Researcher: The target is a pyridoxamine 5'-phosphate oxidase-related FMN-binding protein from Bacillota, possibly one domain of it: MGKLTAEMKEFIEDVKLCVAATADSNGMPNASFKGTIQVLDDENLVFADIFSAKTRKNLQENNKICIVVADHKKMVGYQFKGEAELLDQGELYDKVCSAVEGLNLNLPKPTYVVKIKVTEIYPAPAAS

The starting binder is an antibody Fv: VH: EVQLVQSGAEVKKPGESLKISCKGSGYSFLNYFIGWVRQMPGKGLEWMGIIYPGGGLTRYSPSFQGQVTISADKSITTAYLQWSSLKASDTAMYYCARTEAFGVDNNFDLWGQGTLVTVSS VL: DIVMTQTPLSSPVTLGQPASISCRSSQSLLYKGKFDVLSWLQQRPGQPPRLLIYEASKRYSGVPDRFSGSGAGTDFTLKISRVEAEDVGVYYCMQLFQAPFTFGGGTKVEIK

Folding the sequences together gives this model.
């Protein structure tokens, strides 16, 4: 039901465009580019939030999220819908932060790592 | 296919400039750091530095700071390694490699095929 | 800088027999007490390096299960359970814990 196929995992890893869509408790949407979306396992995606305070605020109020992953050249993609968990500690967060800390690049540490339990998957564009 | 393709072998004289390239394809270029590694003839591997094209940030190993320039052109998904004045001691194989920025696995999972640079008087 | 020391420098092995390579770091590679930021690379003759193991013990996708990594903190081991002809090459450990990132000196595996 929200299970990522091998084809979907390959598509995500080969993607040129990724957008996260969230909404506040009143339903006001926000969409932003995400450059760090990764497949965690068959049911979960993950990304680091470095630059998107509004995405964080929305997910704190409303944990629903849609990740659009698209290949602009082929005009195909997926919508991965699910529920977000905001992590600011623990092994997953530490793994995301470890390279940044080791490199000392003056990059901001992620405020959180967003783990997404995928519950629904749709084509993008939608099939008619 | 996901790959890093490096520019071809170079034969140069001391004092000449050189810019070699590493083109990433088949993956989201802005999601990765690109590192450069030197291997002198018959020797091991040395990390030279790294660039984050997505944030425009660069870090050099102290041994290479001021000796080379690392840069990238996001529009053509290419990283560069550049010398303003080559020395005979720059004769080596040069590799680029990627590691995911803010990824959960800390590794250089993909390497270019290498660029042989020969600097002879 | 973190110094990475590999032993042996050369490991001639009879085909089908095991090989074991040691890597020692000058300081702990254990990030926040949770995971070791240590990779193992293989460089076959005339080829670029190839990732085998990350986080000390995790096999990268497509790497045969005859390769295994172990150890923690400052002492790490790469084992090849049954050496095949294609395993000839130089093996490097690499730390990604702290820049400058550093490599061990390499261990050449060759068939007797």
């Amino acid at each position: 039901m929200g299970k990522l196929t091998a084809e979907m995992k390959e598509f995500i890893e080969d993607v040129k465009l990724c957008v996260a869509a969230t909404a506040d408790s009143n339903g006001m949407p926000n969409a932003s580019f995400k450059g760090t979306i990764q497949v965690l396992d068959d049911e979960n995606l993950v990304f680091a939030d470095i630059f998107s305070a509004k995405t964080r605020k929305n997910l704190q109020e409303n944990n629903k999220i849609c990740i659009v992953v698209a290949d602009h050249k082929k005009m195909v993609g997926y919508q991965f819908k699910g529920e977000a968990e905001l992590l600011d500690q623990g092994e997953l967060y530490d793994k995301v932060c470890s390279a940044v800390e080791g490199l000392n690049l003056n990059l901001p540490k992620p405020t959180y790592v967003v783990k997404i339990k995928v519950t629904e998957i749709y084509p993008a564009p939608a099939a008619s | 296919e996901v790959q890093l393709v490096q520019s071809g072998a170079e034969v140069k004289k001391p004092g000449e400039s050189l810019k070699i390239s590493c083109k990433g394809s088949g993956y989201s270029f802005l999601n990765y750091f690109i590192g450069w590694v030197r291997q002198m003839p018959g020797k091991g591997l040395e990390w030279m530095g790294i660039i984050y094209p997505g944030g425009g940030l660069t870090r050099y190993s102290p041994s290479f700071q001021g000796q080379v320039t690392i840069s990238a052109d996001k529009s053509i998904t290419t990283a560069y390694l550049q010398w303003s004045s080559l020395k005979a001691s720059d004769t080596a194989m040069y590799y680029c490699a990627r590691t995911e920025a803010f990824g959960v696995d800390n590794n250089f999972d993909l390497w270019g095929q290498g660029t042989l640079v020969t600097v002879s008087s | 800088d973190i110094v990475m020391t590999q032993t042996p420098l050369s490991s001639p092995v009879t085909l089908g027999q095991p090989a074991s390579i040691s890597c020692r770091s000058s300081q702990s590679l254990l990030y926040k007490g949770k995971f070791d930021v240590l990779s193992w690379l293989q460089q076959r003759p005339g080829q670029p390096p190839r990732l085998l193991i990350y986080e000390a013990s995790k096999r990268y996708s497509g790497v045969p299960d005859r390769f295994s990594g172990s150890g923690a903190g400052t002492d790490f081991t790469l084992k090849i359970s049954r050496v095949e002809a294609e395993d000839v090459g130089v093996y490097y450990c690499m730390q990604l814990f702290q820049a400058p990132f550093t490599f061990g000196g390499g261990t050449k595996v060759e068939i007797k």

Where does it sit?

Modeller: Along the target's helix from Glu91 to Leu103, the loop after it, and the strand carrying Gln38. Numbering is sequential along each chain; binder residues are marked heavy or light, and the rest are the target's. All structures and binding effects here are computed, not measured.

Researcher: Heavy Phe102 in CDR-H3 touches Ile50, Val96, Val100 and Leu107. How would binding shift with heavy phenylalanine 102 to tyrosine?

Modeller: It would probably strengthen, and this becomes the running best. The ring keeps most of its hydrophobic neighbours, reaches Pro108 and Pro110, and hydrogen-bonds to the Pro108 backbone. The added hydroxyl likely anchors it.

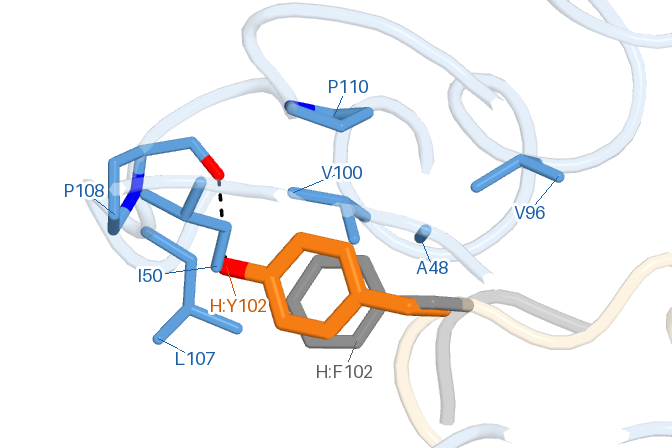
Heavy phenylalanine 102 (gray) to tyrosine (orange), with target Ile50, Val96 and Pro108 in blue. Each close-up shows one of several predicted models, with close polar atoms joined by dashes; the text counts only contacts that most of the models share.

Researcher: Heavy Phe33 contacts Leu103 and Leu107, while heavy Gly103 grazes Gln38, Lys95 and Val96. With heavy phenylalanine 33 to tyrosine and heavy glycine 103 to leucine, which way would binding move?

Modeller: Sharply downward, most likely. The tyrosine keeps those contacts and the new leucine meets Gln38, but heavy Ile50 loses target Leu103. Replacing glycine may strain the loop, though neither mutation is isolated.

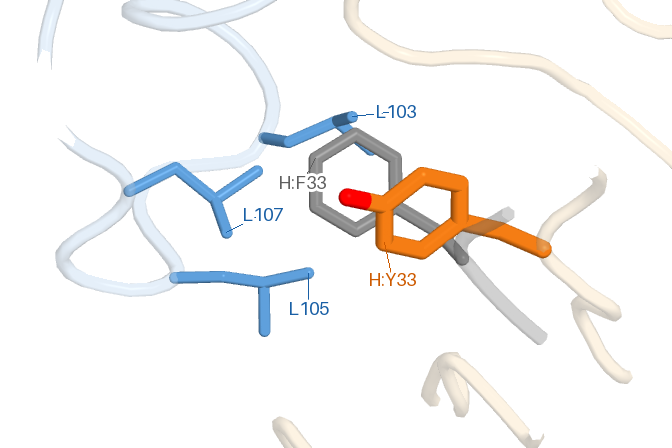
Heavy phenylalanine 33 to tyrosine, beside target Leu103, Leu105 and Leu107.

Researcher: Heavy Tyr52 in CDR-H2 rests against Leu107. Is heavy tyrosine 52 to isoleucine a predicted improvement?

Modeller: No, a step backward. Isoleucine still reaches Leu107, but heavy Leu57 loses Leu105 and Leu107, so the ring may support neighbouring packing.

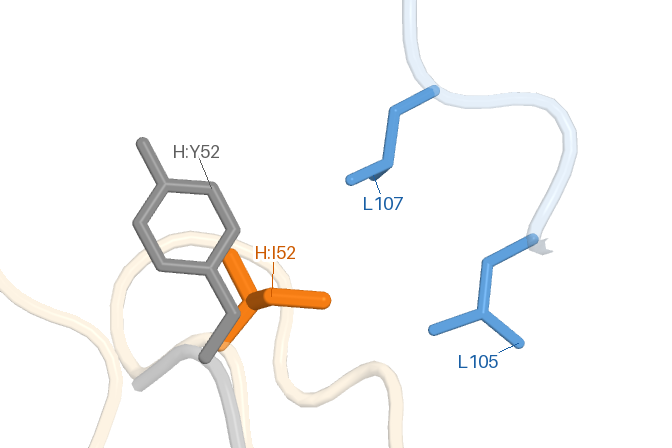
Heavy tyrosine 52 to isoleucine, beside target Leu105 and Leu107.

Researcher: Light Phe35 in CDR-L1 lies across Glu91, Asp94, Lys95 and Ser98. How would binding respond to light phenylalanine 35 to asparagine?

Modeller: It would likely weaken greatly, and no reliable pose emerges. A small amide probably cannot replace the ring's broad contact with the helix.

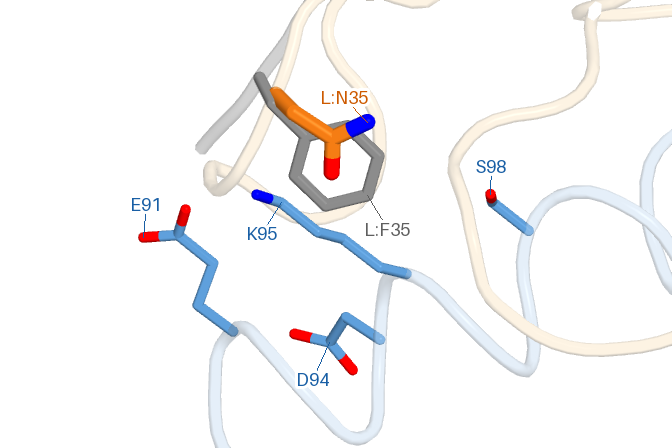
Light phenylalanine 35 to asparagine, overlaid on the earlier pose near target Asp94 and Lys95.

Researcher: Heavy Glu100 pairs with Lys16 and touches Gln38; heavy Tyr102 bonds to Pro108. Where would heavy glutamate 100 to proline plus heavy tyrosine 102 to leucine take binding?

Modeller: Far downward, most likely. Proline scarcely reaches Gln38, and leucine shifts toward Val46, Phe47 and Ala48. The salt bridge and the tyrosine's hydrogen bonds vanish, suggesting a reshaped loop.

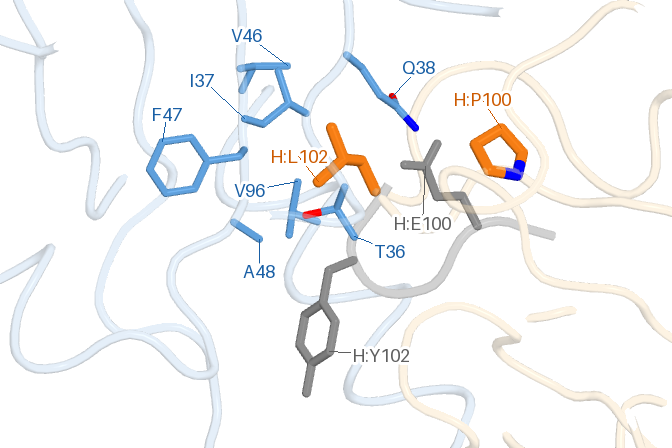
Heavy glutamate 100 to proline and heavy tyrosine 102 to leucine, near target Gln38, Val46 and Ala48.

Researcher: Heavy Gly103 skims the helix, and light Phe101 in CDR-L3 contacts target Leu103. Is heavy glycine 103 to leucine with light phenylalanine 101 to tyrosine expected to do better?

Modeller: No, much worse, with no dependable placement. Crowding is possible, but there are no trustworthy contacts to show it.

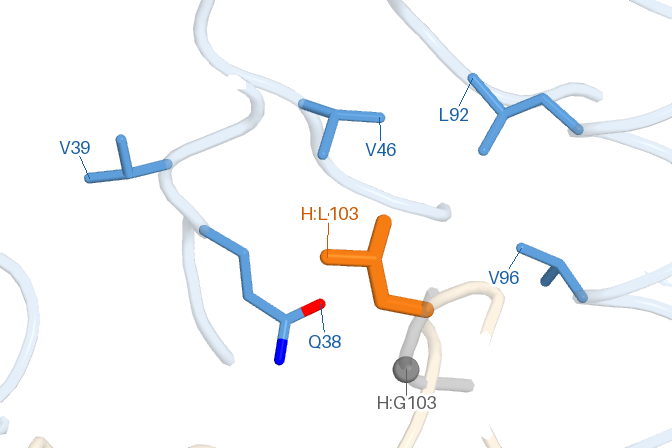
Heavy glycine 103 to leucine, near target Gln38, Leu92 and Val96.

Researcher: Heavy Glu100 pairs with Lys16 but also sits near the like-charged Glu13. How would heavy glutamate 100 to tryptophan shift binding?

Modeller: It would probably not shift, so the running best stays. Tryptophan lies against Thr36 and Gln38. That packing and relief from repulsion may offset the lost salt bridge.

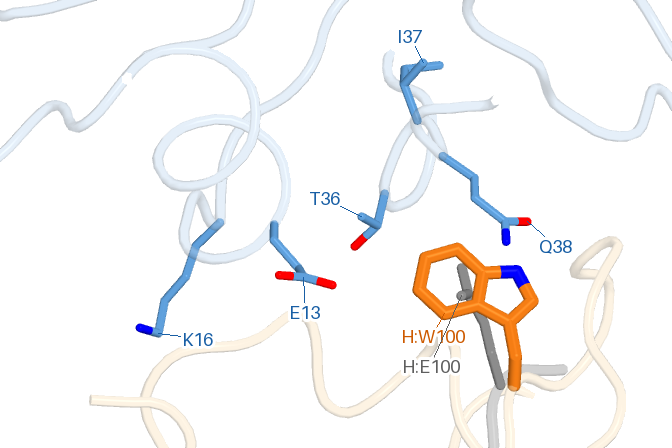
Heavy glutamate 100 to tryptophan, near target Lys16, Thr36 and Gln38.

Researcher: Heavy Gly103 brushes Lys95, and light Phe35 leans on it. Suppose a trial combines heavy glycine 103 to leucine and light phenylalanine 35 to asparagine: which way does binding go?

Modeller: Steeply downward, most likely, with an uncertain pose. The asparagine does that alone, so this says little about the leucine.

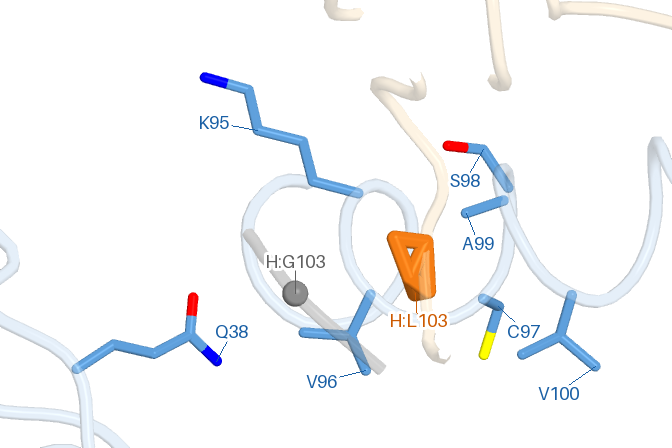
Heavy glycine 103 to leucine, overlaid on the earlier pose near target Gln38, Lys95 and Val96.

Researcher: Heavy Leu57 touches Leu105 and Leu107, while light Phe35 covers the helix. Is heavy leucine 57 to tyrosine with light phenylalanine 35 to asparagine a predicted gain?

Modeller: No, a large step backward, without a convincing pose. Losing the light-chain ring could again explain it.

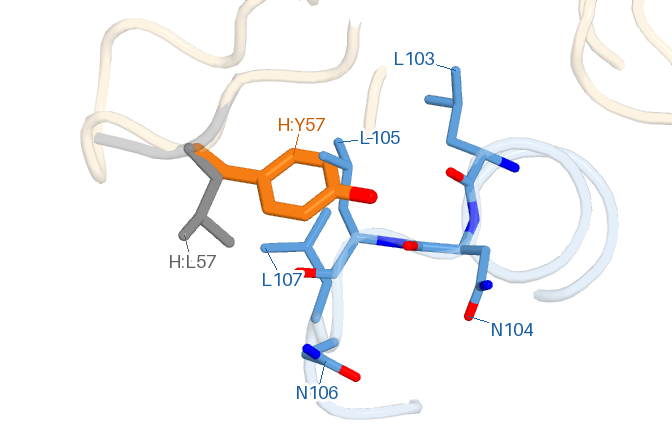
Heavy leucine 57 to tyrosine, overlaid on the earlier pose near target Leu105 and Leu107.

Researcher: Heavy Val104 nestles among Gln38, Val46 and Leu92; light Glu55 pairs with Lys95. How would binding change with heavy valine 104 to tyrosine and light glutamate 55 to histidine?

Modeller: It would likely weaken greatly, and the pose is unresolved. An oversized ring, a lost salt bridge, or both could be responsible.

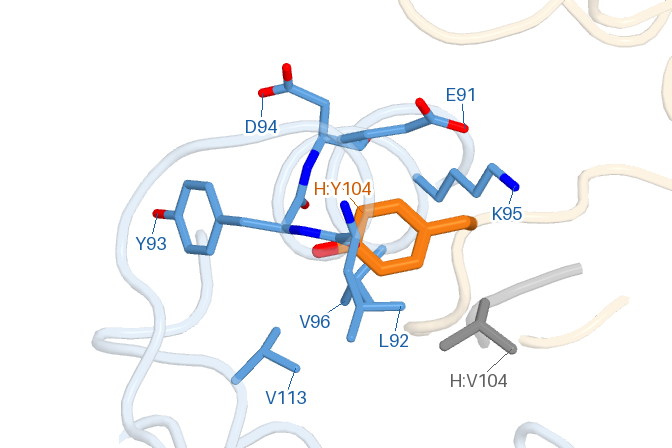
Heavy valine 104 to tyrosine, overlaid on the earlier pose near target Leu92 and Lys95.

Researcher: Heavy Tyr102 bonds to Pro108, and light Lys34 pairs with Asp94. Which direction follows heavy tyrosine 102 to leucine plus light lysine 34 to tyrosine?

Modeller: Downward, most likely. Leucine keeps Ile50, Val96 and Pro110 but loses Val100 and Pro108, while light Tyr34 trades the salt bridge for a hydrogen bond. A less well filled pocket may contribute.

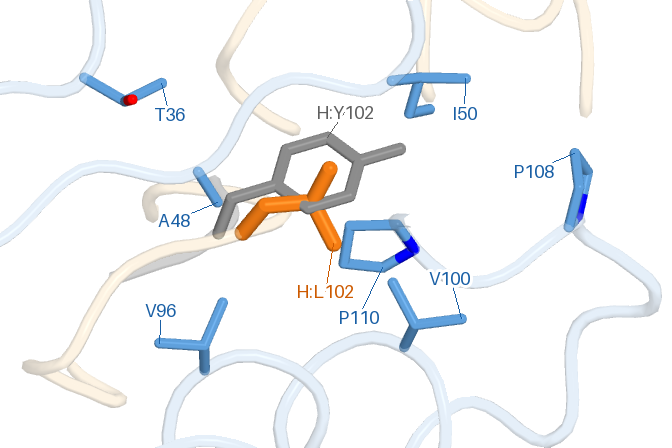
Heavy tyrosine 102 to leucine, among target Ile50, Val96 and Pro110.

Researcher: Heavy Leu57 contacts Leu105 and Leu107; heavy Ala101 hardly reaches Thr36. Do heavy leucine 57 to alanine and heavy alanine 101 to isoleucine improve predicted binding?

Modeller: Yes, and both carry forward. Alanine keeps Leu105, and isoleucine only grazes Val100 and Leu107. Heavy Tyr102 gains Ala48 and heavy Asn106 bonds to Ser98, so CDR-H3 may settle better, though the credit cannot be divided.

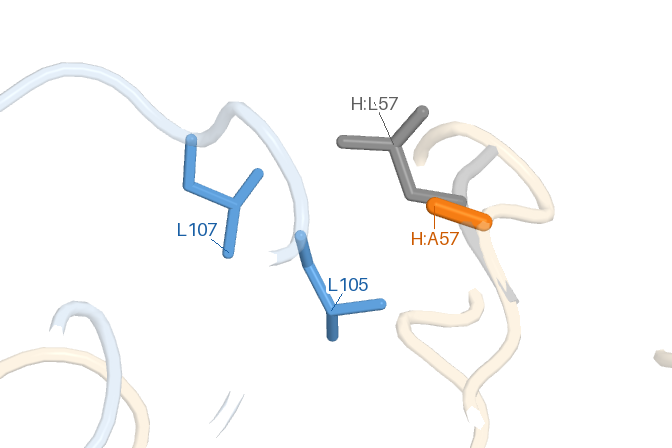
Heavy leucine 57 to alanine, beside target Leu105 and Leu107.

Researcher: Heavy Tyr52 meets Leu107, and heavy Glu100 meets Lys16 and Gln38. How would binding shift with heavy tyrosine 52 to asparagine and heavy glutamate 100 to aspartate?

Modeller: It would likely weaken greatly. The salt bridge survives, but asparagine nearly loses Leu107, aspartate leaves Gln38, and heavy Tyr102 loses its backbone bond to Gln38. The shorter side chains probably loosen both patches.

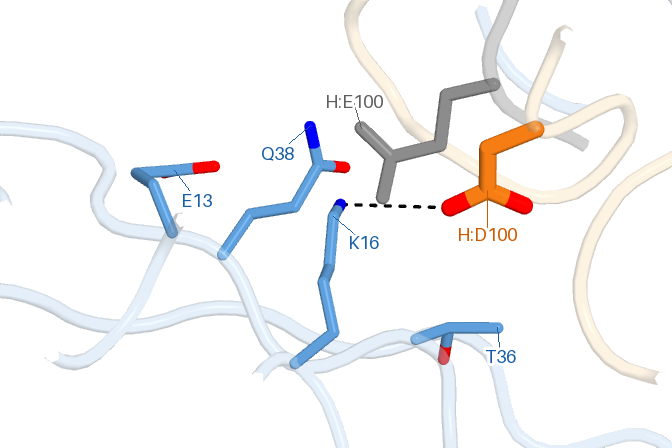
Heavy glutamate 100 to aspartate, near target Glu13, Lys16 and Gln38.

Researcher: Heavy Phe33 in CDR-H1 now touches Leu103, Leu105 and Leu107. Where would heavy phenylalanine 33 to serine move binding?

Modeller: Far downward, most likely, with no settled pose. Serine is presumably too small and polar for this leucine cluster.

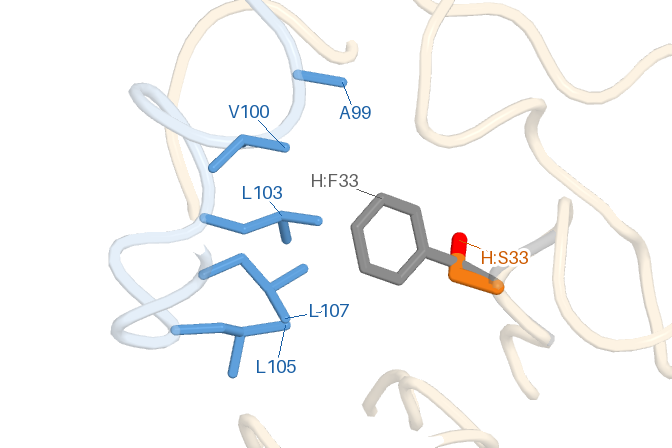
Heavy phenylalanine 33 to serine, overlaid on the earlier pose near target Leu103, Leu105 and Leu107.

Researcher: Heavy Thr99 has no lasting target contact; light Lys34 touches Glu91 and pairs with Asp94. Is heavy threonine 99 to leucine with light lysine 34 to serine predicted to beat the running best?

Modeller: Yes, an improvement, and both are kept. Leucine reaches target Ala99, serine hydrogen-bonds to Asp94, and heavy Trp47 gains Leu103. The added packing may outweigh the salt bridges lost at Asp94, but neither mutation is tested alone.

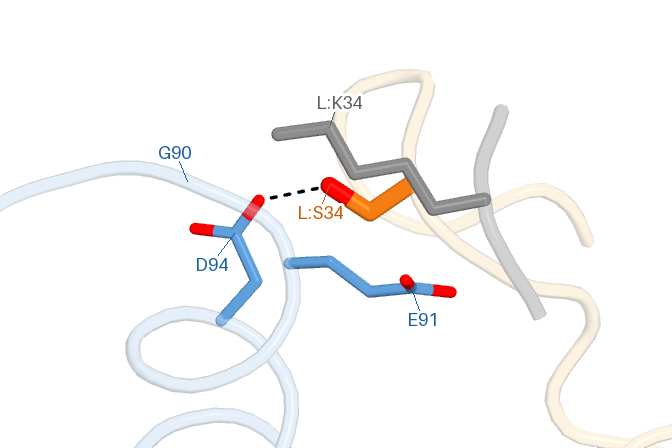
Light lysine 34 to serine, beside target Glu91 and Asp94.

Researcher: Heavy Val104 contacts Gln38, Val46 and Leu92; light Ser34 bonds to Asp94. How would heavy valine 104 to leucine and light serine 34 to leucine affect binding?

Modeller: It would likely weaken. Heavy Leu104 exchanges Val46 for Leu40, and light Leu34 faces two acidic residues without the hydrogen bond. Either could account for the loss.

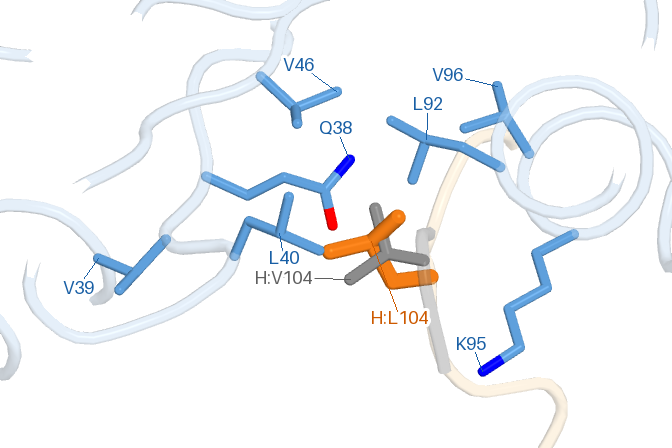
Heavy valine 104 to leucine, among target Gln38, Leu40, Val46 and Leu92.

Researcher: Which design is best overall?

Modeller: The one with heavy Ala57, heavy Leu99, heavy Ile101, heavy Tyr102 and light Ser34. It has a confidently modelled interface and is predicted to bind far better than the start: VH: EVQLVQSGAEVKKPGESLKISCKGSGYSFLNYFIGWVRQMPGKGLEWMGIIYPGGGATRYSPSFQGQVTISADKSITTAYLQWSSLKASDTAMYYCARLEIYGVDNNFDLWGQGTLVTVSS VL: DIVMTQTPLSSPVTLGQPASISCRSSQSLLYKGSFDVLSWLQQRPGQPPRLLIYEASKRYSGVPDRFSGSGAGTDFTLKISRVEAEDVGVYYCMQLFQAPFTFGGGTKVEIK

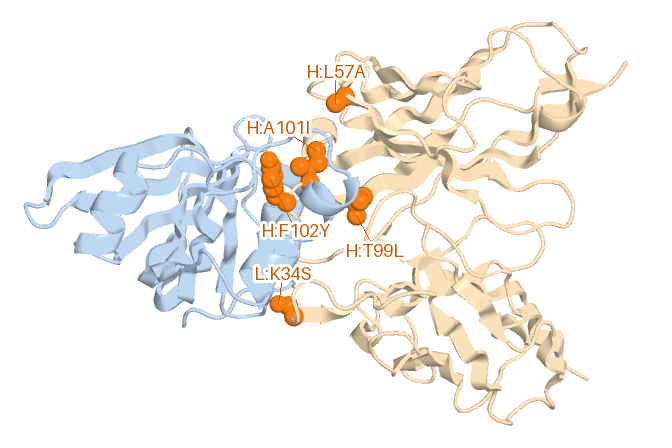
The final complex, with the target pale blue, the binder pale orange and mutated side chains as orange spheres.

Researcher: What does this target want from a binder?

Modeller: The predictions favor aromatic rings on three patches: heavy Tyr102 in the hydrophobic pocket, bonding to the Pro108 backbone; heavy Phe33 and heavy Tyr52 against the leucine cluster; and light Phe35 across the helix. Paired mutations also support larger hydrophobic residues at heavy 99 and 101, a small one at heavy 57, and a small hydrogen-bond donor at light 34. Heavy 100 accepts glutamate or tryptophan.

They argue against swapping those rings for smaller side chains. Enlarging heavy Gly103 or heavy Val104 also looks unfavorable, though that evidence comes only from combined mutations.